A protein surface that mixes charged and nonpolar side chains poses two competing demands. A binder must shield the nonpolar groups from water, yet any charge buried along with them needs a polar partner to make up for its lost hydration. The site considered here, formed by loops and a helical stretch of a META domain-containing protein from Altericroceibacterium, was a surface of this kind, and the binder was a nanobody of 121 residues. All structures and effects described below were predicted by modelling, and none was tested by experiment.

The target sequence was: MRWSISCVLLLSLSACAIRPSADHQLADTRWRVTELDGEKPVGEKSADLTFSSNSLSANIGCNQIKGEWRVEERRLIAGPFGQTRMECRDIGLFEQEQALQSLLVASPTLTIENGRLTLQSSGHKAVLQQLNRQP

The starting nanobody sequence was: QVQLQESGGGVVGPGGSLRLACAFSGRTDVINIAAWFRQTPGEERDFVAAIKWKKGTISYGDFVEGRFTITRDNAKNTVNLQMNFLKPEDTADYYCAARAIFPDGETSNYWGQGTQVTVSS

Co-folded model of the target and the binder:
Amino acid sequence: MRWSISCVLLLSLSACAIRPSADHQLADTRWRVTELDGEKPVGEKSADLTFSSNSLSANIGCNQIKGEWRVEERRLIAGPFGQTRMECRDIGLFEQEQALQSLLVASPTLTIENGRLTLQSSGHKAVLQQLNRQP
Amino acid sequence: QVQLQESGGGVVGPGGSLRLACAFSGRTDVINIAAWFRQTPGEERDFVAAIKWKKGTISYGDFVEGRFTITRDNAKNTVNLQMNFLKPEDTADYYCAARAIFPDGETSNYWGQGTQVTVSS
Repeated sequence: MRWSISCVLLLSLSACAIRPSADHQLADTRWRVTELDGEKPVGEKSADLTFSSNSLSANIGCNQIKGEWRVEERRLIAGPFGQTRMECRDIGLFEQEQALQSLLVASPTLTIENGRLTLQSSGHKAVLQQLNRQP
Repeated sequence: QVQLQESGGGVVGPGGSLRLACAFSGRTDVINIAAWFRQTPGEERDFVAAIKWKKGTISYGDFVEGRFTITRDNAKNTVNLQMNFLKPEDTADYYCAARAIFPDGETSNYWGQGTQVTVSS
């Protein structure tokens, strides 16, 4: 009776100890921008970030970008980016694309909470909602 | 609900200057972004310049390279494009455009009819 209680407590603490790193929480996920610098994204198509194990791709307005990513000390380190060369054909898309790309290359701080990703630099802030995991 | 009218197009020689104007009327209180685009026949529309209506933040397409200047006159509800050092490649229809954000959060885009700029060789 007296020694049985101690074994149960040790097992329960071990089961609850592991939280995934930000790398694991981002790998193989897709995120939709819901807010950029306090405004909703522009355009008919969504602005999305897709993380593979070591590659970040994004459709952020007029162009797609792709580059490597990692997390260091709760900062997203991303790029250098390759980029398509599509012309911006709707109002506000060029500005949105420039702001989001500037944010990503600025090694923004990141916070992940309940399917929400927040990226913050000194110049820009994005809020993103997690989509279903990439197949 | 927002009307746009361009003016100031015309014909100039290489190295010349033109000033385009866009007059806004109707629901001008909801304008978020004013912009200029251009289009040559058979090609897709190119971004030229934009100004955020309240903050005044300005952006330019890469080909502008300091040759064009966008300005806003709030008292007259106009946006102007000063175009300097014009090249034959600048020949196009120039369109004024606006993005509106209404109090309920809905957005709409508005386009003018265009004004022709021709830089003759």

Residues are numbered sequentially along each chain, not by an antibody convention. In the starting model, the target's Ile91 was surrounded by the binder's Ile33 in CDR1, Ala97, Arg99 and Asn109 in CDR3, and Phe37 and Trp111 in the framework. The binder's Phe47 and Ser59 lay against the target's helical Phe94. Salt bridges joined binder Glu44 to target Arg89 and binder Lys52 to target Glu39, while binder Asp46 sat near the like charge of target Glu87. Each candidate was built from, and compared with, the best design up to that point, termed the working design.

Once the K52N variant was adopted, the binder was predicted to bind the target more loosely. Lys52, in CDR2, had formed a salt bridge with the target's Glu39, and with asparagine in its place the complex could not be modelled reliably. Asparagine is shorter and neutral, so the loss of that ion pair was a plausible cause. Lys52 was retained.

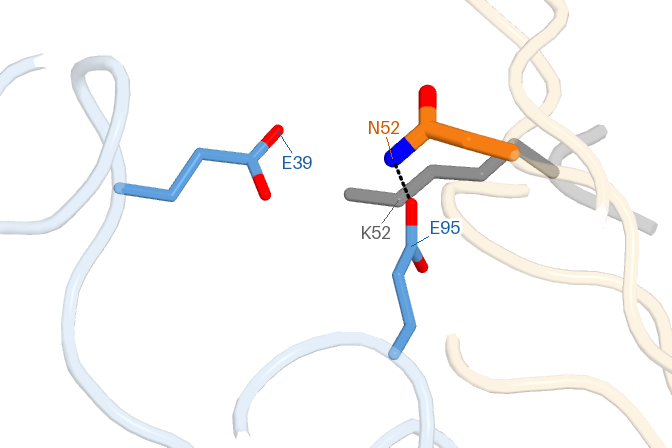
The K52N substitution near target Glu39 and Glu95, with the old side chain in gray, the new one in orange and target residues in blue. In every panel, a dashed line is a polar contact in that particular model; the text counts only contacts that most of the models share.

V30A and A97P were examined together, and predicted binding was enhanced. Position 30, in CDR1, made no persistent contact with the target as either valine or alanine, whereas Pro97 lay against the target's Ile91 as Ala97 had. Elsewhere, the binder's Ala35 gained contact with Ile91 and Trp111 lost it, while target Arg89 acquired a hydrogen bond from the backbone of binder Arg45 and a salt bridge with binder Asp46. Proline may have stiffened the base of CDR3 and reseated the binder, but the two substitutions were not separated, so neither could be credited alone. Both entered the working design.

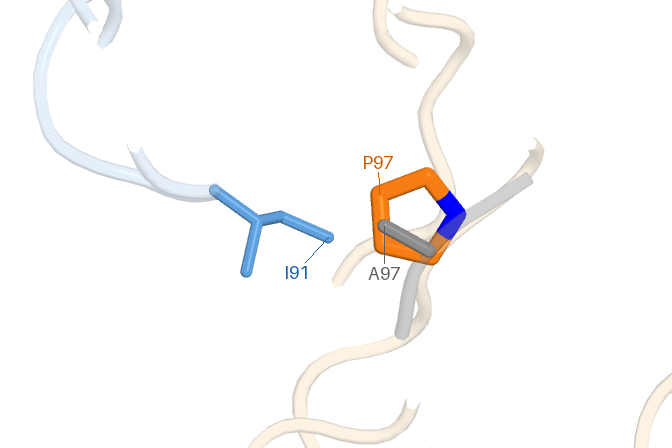
The A97P substitution beside target Ile91.

Bearing the R99L substitution, the binder was expected to bind the target less strongly. Leucine touched the target's Val42 and Ile91, just as arginine had from this CDR3 position, so the contacts did not explain the decline. Arginine's flexible reach, or its positive charge near an acidic surface, may have mattered. Arg99 was kept.

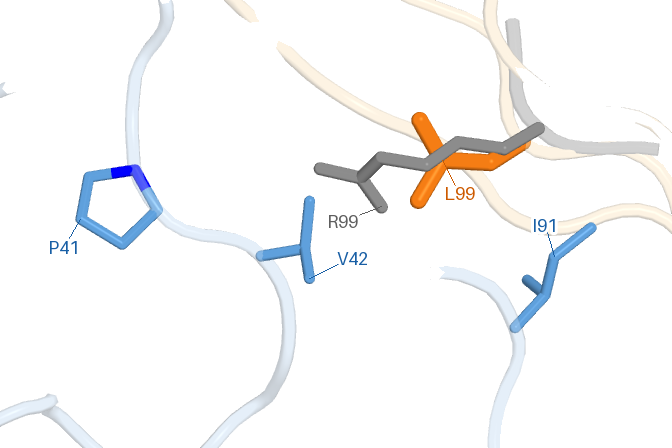
The R99L substitution with target Pro41, Val42 and Ile91.

With I33V and A35L adopted together, the binder was predicted to hold the target far more loosely. Both original CDR1 residues had contacted the target's Ile91, and the candidate yielded no dependable binding arrangement. Valine removed a carbon from one side of this contact while leucine added bulk to another, so a gap, crowding or both could have been responsible. The pair was discarded.

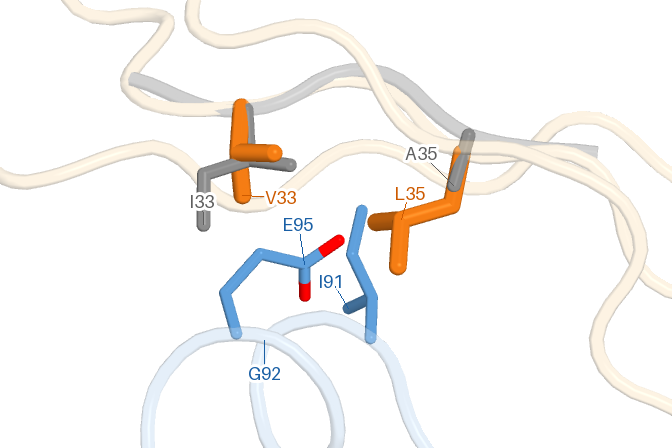
The I33V and A35L substitutions laid onto the earlier design's pose, with target Ile91, Gly92 and Glu95.

When N109F was examined, computed binding was greatly diminished. Asn109, in CDR3, had both hydrogen-bonded to the target's Asp90 and rested against Ile91, whereas the phenylalanine variant could not be placed on the target with confidence. A phenyl ring cannot donate that hydrogen bond and needs more room, which suggested that a compact polar group suited this boundary between charged and nonpolar residues. Asn109 stayed.

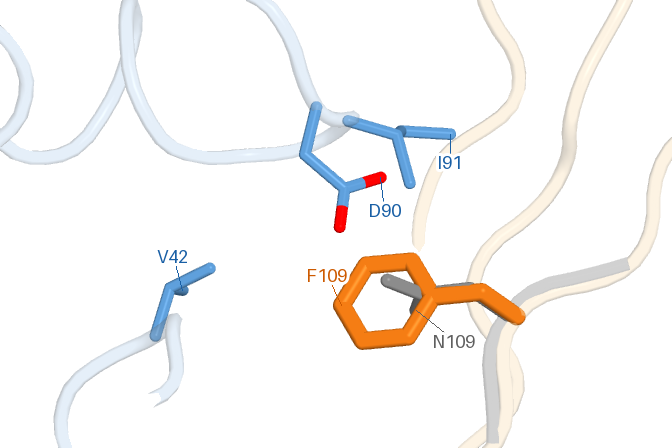
The N109F substitution laid onto the earlier design's pose, with target Val42, Asp90 and Ile91.

Bearing I33F and N109S, the binder was predicted to bind much less strongly. Ile33 and Asn109 had both bordered the target's Ile91, with Asn109 also bonding to Asp90, and the modelling found no convincing orientation for their replacements. The rigid ring at position 33 may have fitted poorly, and serine, although polar, may have been too short to do the work of asparagine. Their separate effects remained unknown, and neither was carried forward.

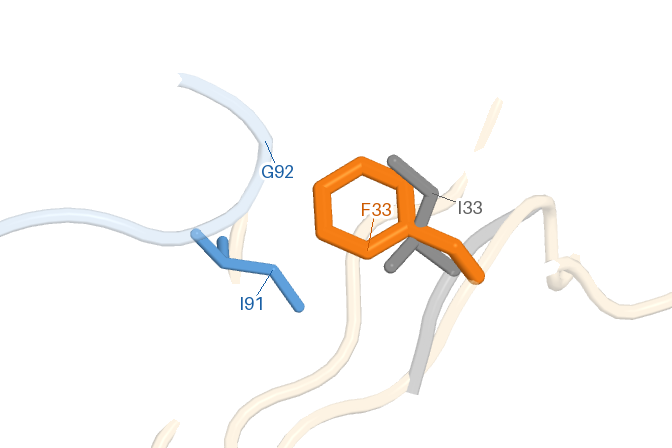
The I33F substitution laid onto the earlier design's pose, with target Ile91 and Gly92.

Once S59W was introduced, the binder was modelled as binding the target more tightly. Ser59, in CDR2, had touched the target's Phe94 and hydrogen-bonded to Glu95. Tryptophan gave up that bond but spread across Phe94, Glu95 and Gln98 on the helix. Its broad indole ring probably buried enough surface, including the aromatic ring of Phe94, to outweigh a hydrogen bond for which water could compete. Trp59 joined the working design.

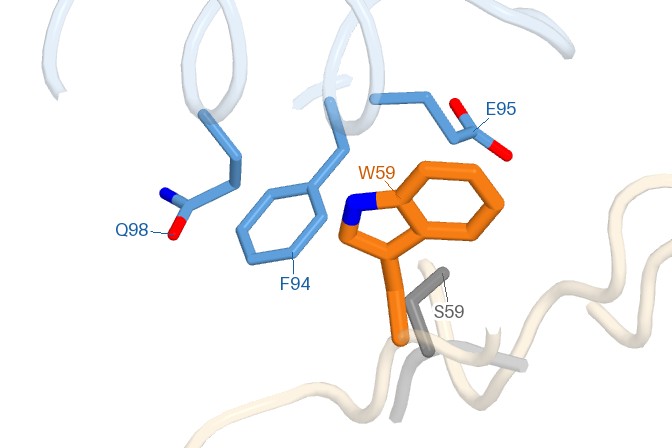
The S59W substitution with target Phe94, Glu95 and Gln98.

K52R and A98Y were examined as a pair, and predicted binding was sharply diminished. Arg52 preserved the salt bridge with the target's Glu39, and Tyr98, in CDR3, only grazed Ile91, as alanine had. These contacts offered no explanation. Tyrosine might have disturbed CDR3, or arginine might have met Glu39 with poorer geometry, but the candidate could not distinguish these possibilities. The working design was unchanged.

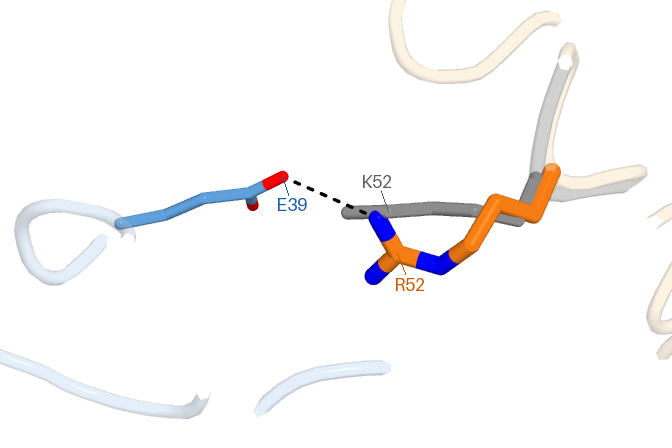
The K52R substitution beside target Glu39.

Carrying N32S and R99Y, the binder was expected to bind far less strongly. In the working design, Asn32 of CDR1 hydrogen-bonded to the target's Glu39, and Arg99 lay along Val42 and Ile91. No trustworthy model of the altered complex emerged. Serine may have fallen short of Glu39, and tyrosine exchanged a flexible cation for a stiff neutral ring, so either could have contributed. Both were set aside.

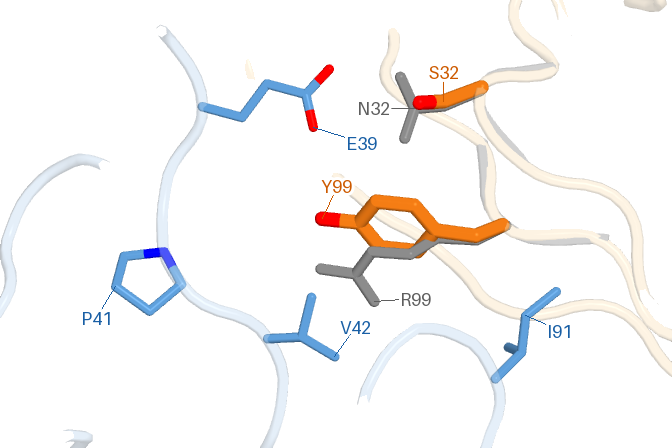
The N32S and R99Y substitutions laid onto the earlier design's pose, with target Glu39, Pro41, Val42 and Ile91.

Once N32T was adopted on its own, the binder was predicted to bind much more loosely. The hydrogen bond from Asn32 to the target's Glu39 disappeared, and threonine made no lasting contact in its place. As with serine, the hydroxyl sits closer to the backbone than the amide nitrogen of asparagine does, suggesting that reach mattered as well as polarity. Asn32 was preserved.

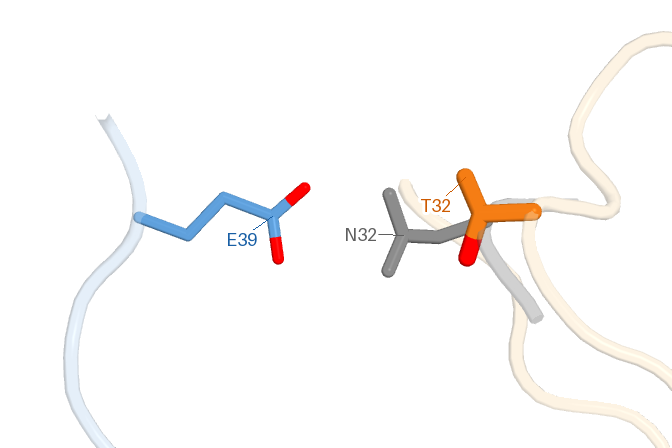
The N32T substitution near target Glu39.

When A34S was examined, computed binding was essentially unaffected. Alanine and serine at this CDR1 position each made only marginal contact with the target's Ile91, so the added hydroxyl apparently had little to contribute or disrupt. The working design kept Ala34.

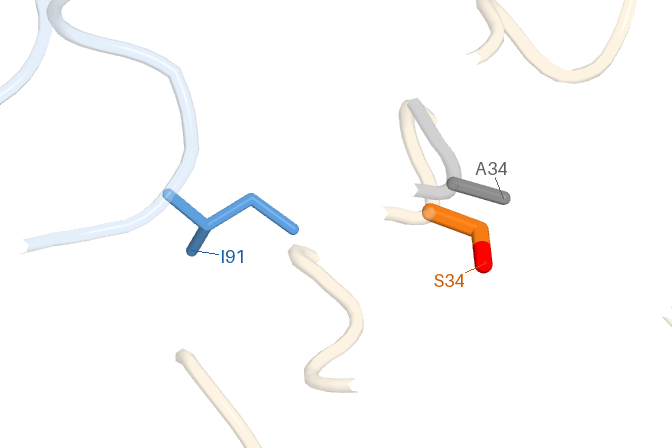
The A34S substitution near target Ile91.

Bearing R99F, the binder was predicted to bind the target far less strongly. Where Arg99 had contacted the target's Val42 and Ile91, phenylalanine left the binding arrangement uncertain. Together with the leucine and tyrosine candidates, this suggested that nonpolar neighbours did not make position 99 a simple hydrophobic slot, and that rings were especially hard to accommodate. Arg99 remained.

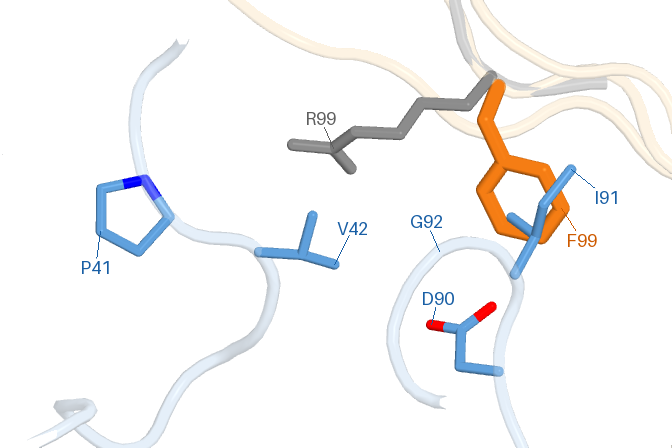
The R99F substitution laid onto the earlier design's pose, with target Pro41, Val42, Asp90, Ile91 and Gly92.

With P97M adopted, modelled binding became much looser. Pro97 had sat directly against the target's Ile91, and the methionine variant had no well-defined position on the target. The longer side chain may have intruded on the space occupied by Ile91, while also removing proline's restraint on the backbone. It was not retained.

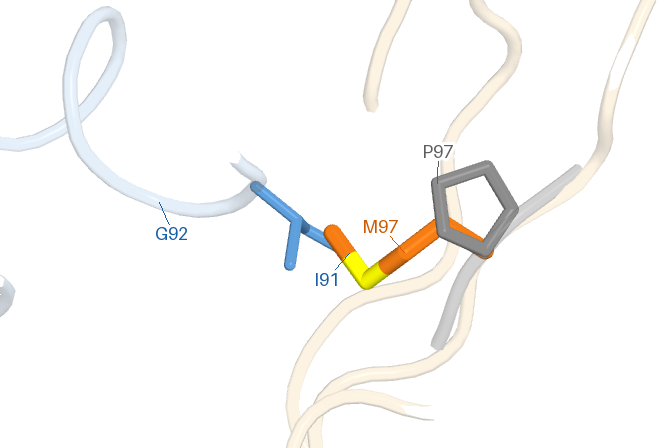
The P97M substitution laid onto the earlier design's pose, with target Ile91 and Gly92.

P97Y was then examined, and predicted binding was severely diminished. The contact between Pro97 and the target's Ile91 gave way to a complex that could not be modelled with confidence. A large phenolic ring would plausibly obstruct the approach of the target loop at a position previously filled by alanine or proline. The working design kept its proline.

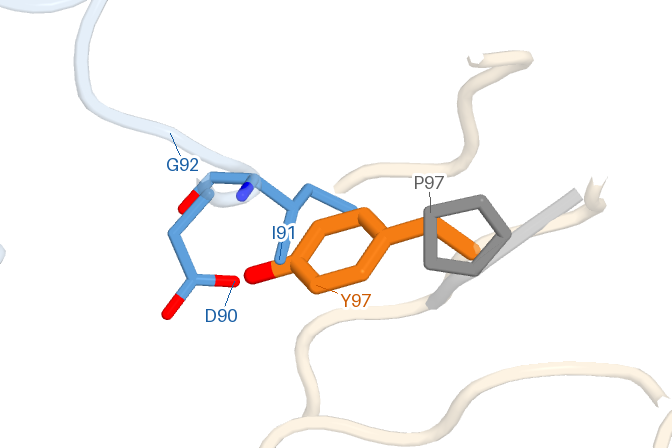
The P97Y substitution laid onto the earlier design's pose, with target Asp90, Ile91 and Gly92.

Bearing P97V, the binder was expected to bind much less strongly. The proline contact with the target's Ile91 was again replaced by no reliable arrangement. Because valine is close to proline in size, bulk alone seemed an incomplete explanation at this position; its branched shape or the loss of the ring's constraint may have counted too. Pro97 was left in place.

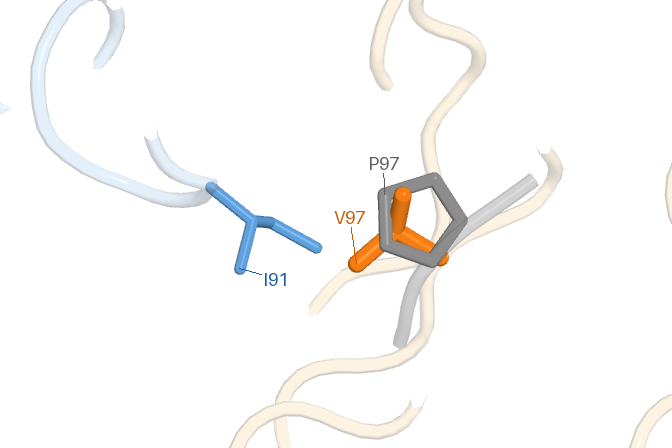
The P97V substitution laid onto the earlier design's pose, with target Ile91.

Once I33R was adopted, the binder was predicted to bind the target more tightly. In the working design, Ile33 touched the target's Ile91 and Glu95. Arginine maintained the contact with Ile91 and formed salt bridges with Glu39 and Glu95, although the binder's Arg45 backbone hydrogen bond and Asp46 salt bridge to target Arg89 were lost. Its hydrocarbon stem appeared to serve the nonpolar contact while its charged tip satisfied the neighbouring carboxylates. Arg33 was carried into the working design.

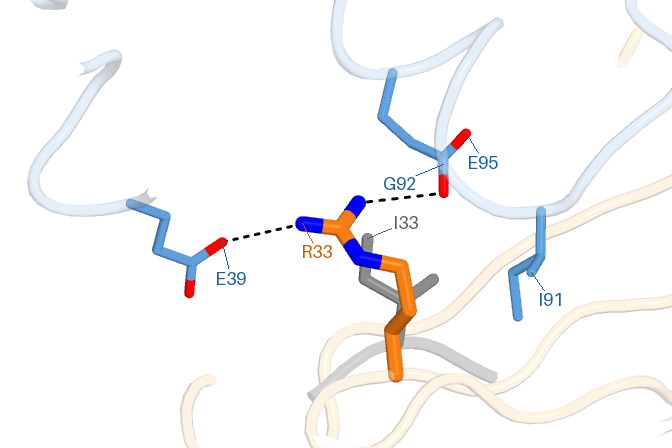
The I33R substitution with target Glu39, Ile91, Gly92 and Glu95.

When R33Y was examined, computed binding was greatly diminished. Tyrosine lay against the target's Ile91 and Glu95 but could not reproduce the salt bridges to Glu39 and Glu95. The Arg45 backbone bond and the Asp46 salt bridge to target Arg89 returned without making up the difference. This supported the inference that charge pairing at position 33 was worth more than added ring surface, and Arg33 was kept.

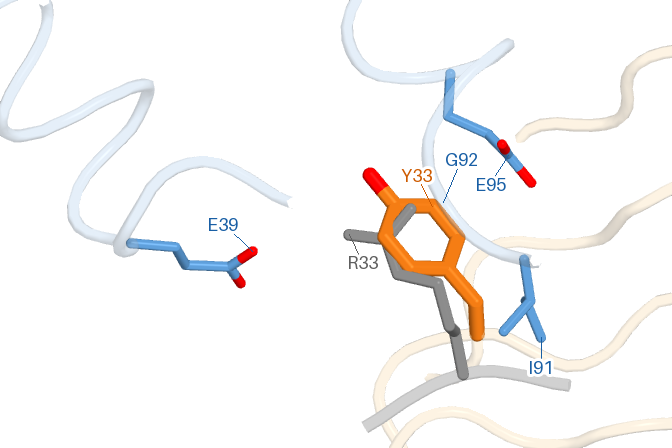
The R33Y substitution with target Glu39, Ile91, Gly92 and Glu95.

The best design overall carried V30A, I33R, S59W and A97P. It was predicted to bind far better than the starting nanobody, although its interface was modelled with only moderate confidence.

Its sequence was: QVQLQESGGGVVGPGGSLRLACAFSGRTDAINRAAWFRQTPGEERDFVAAIKWKKGTIWYGDFVEGRFTITRDNAKNTVNLQMNFLKPEDTADYYCPARAIFPDGETSNYWGQGTQVTVSS

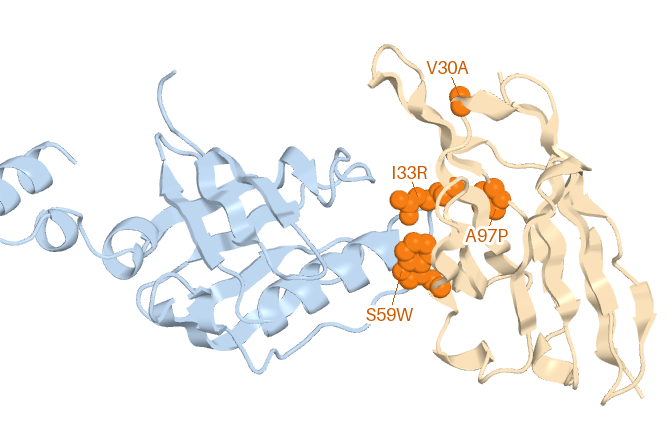
The final complex, with the target in pale blue, the binder in pale orange and side chains that differ from the start as orange spheres.

Taken together, the predictions favoured a close-fitting enclosure for the target's Ile91, built from the binder's compact Ala35 and Pro97 together with Phe37, Asn109 and the long side chains of Arg33 and Arg99. On the target's helix they favoured aromatic cover, with binder Phe47 against Phe94 and Trp59 across Phe94 and Glu95. The acidic residues were best met by cations and amides of sufficient reach: binder Arg33 for Glu39 and Glu95, Lys52 and Asn32 for Glu39, and Asn109 for Asp90. Binder Glu44 paired with target Arg89 in both the starting and final models, although its contribution was never isolated. The predictions disfavoured larger or branched replacements for Pro97, aromatic rings at positions 33, 99 and 109, leucine at 99, and shorter side chains at 32 and 52. Added ring surface was favoured over the helix, whereas around Ile91 the models preferred a snug fit that also supplied partners for the surrounding charges.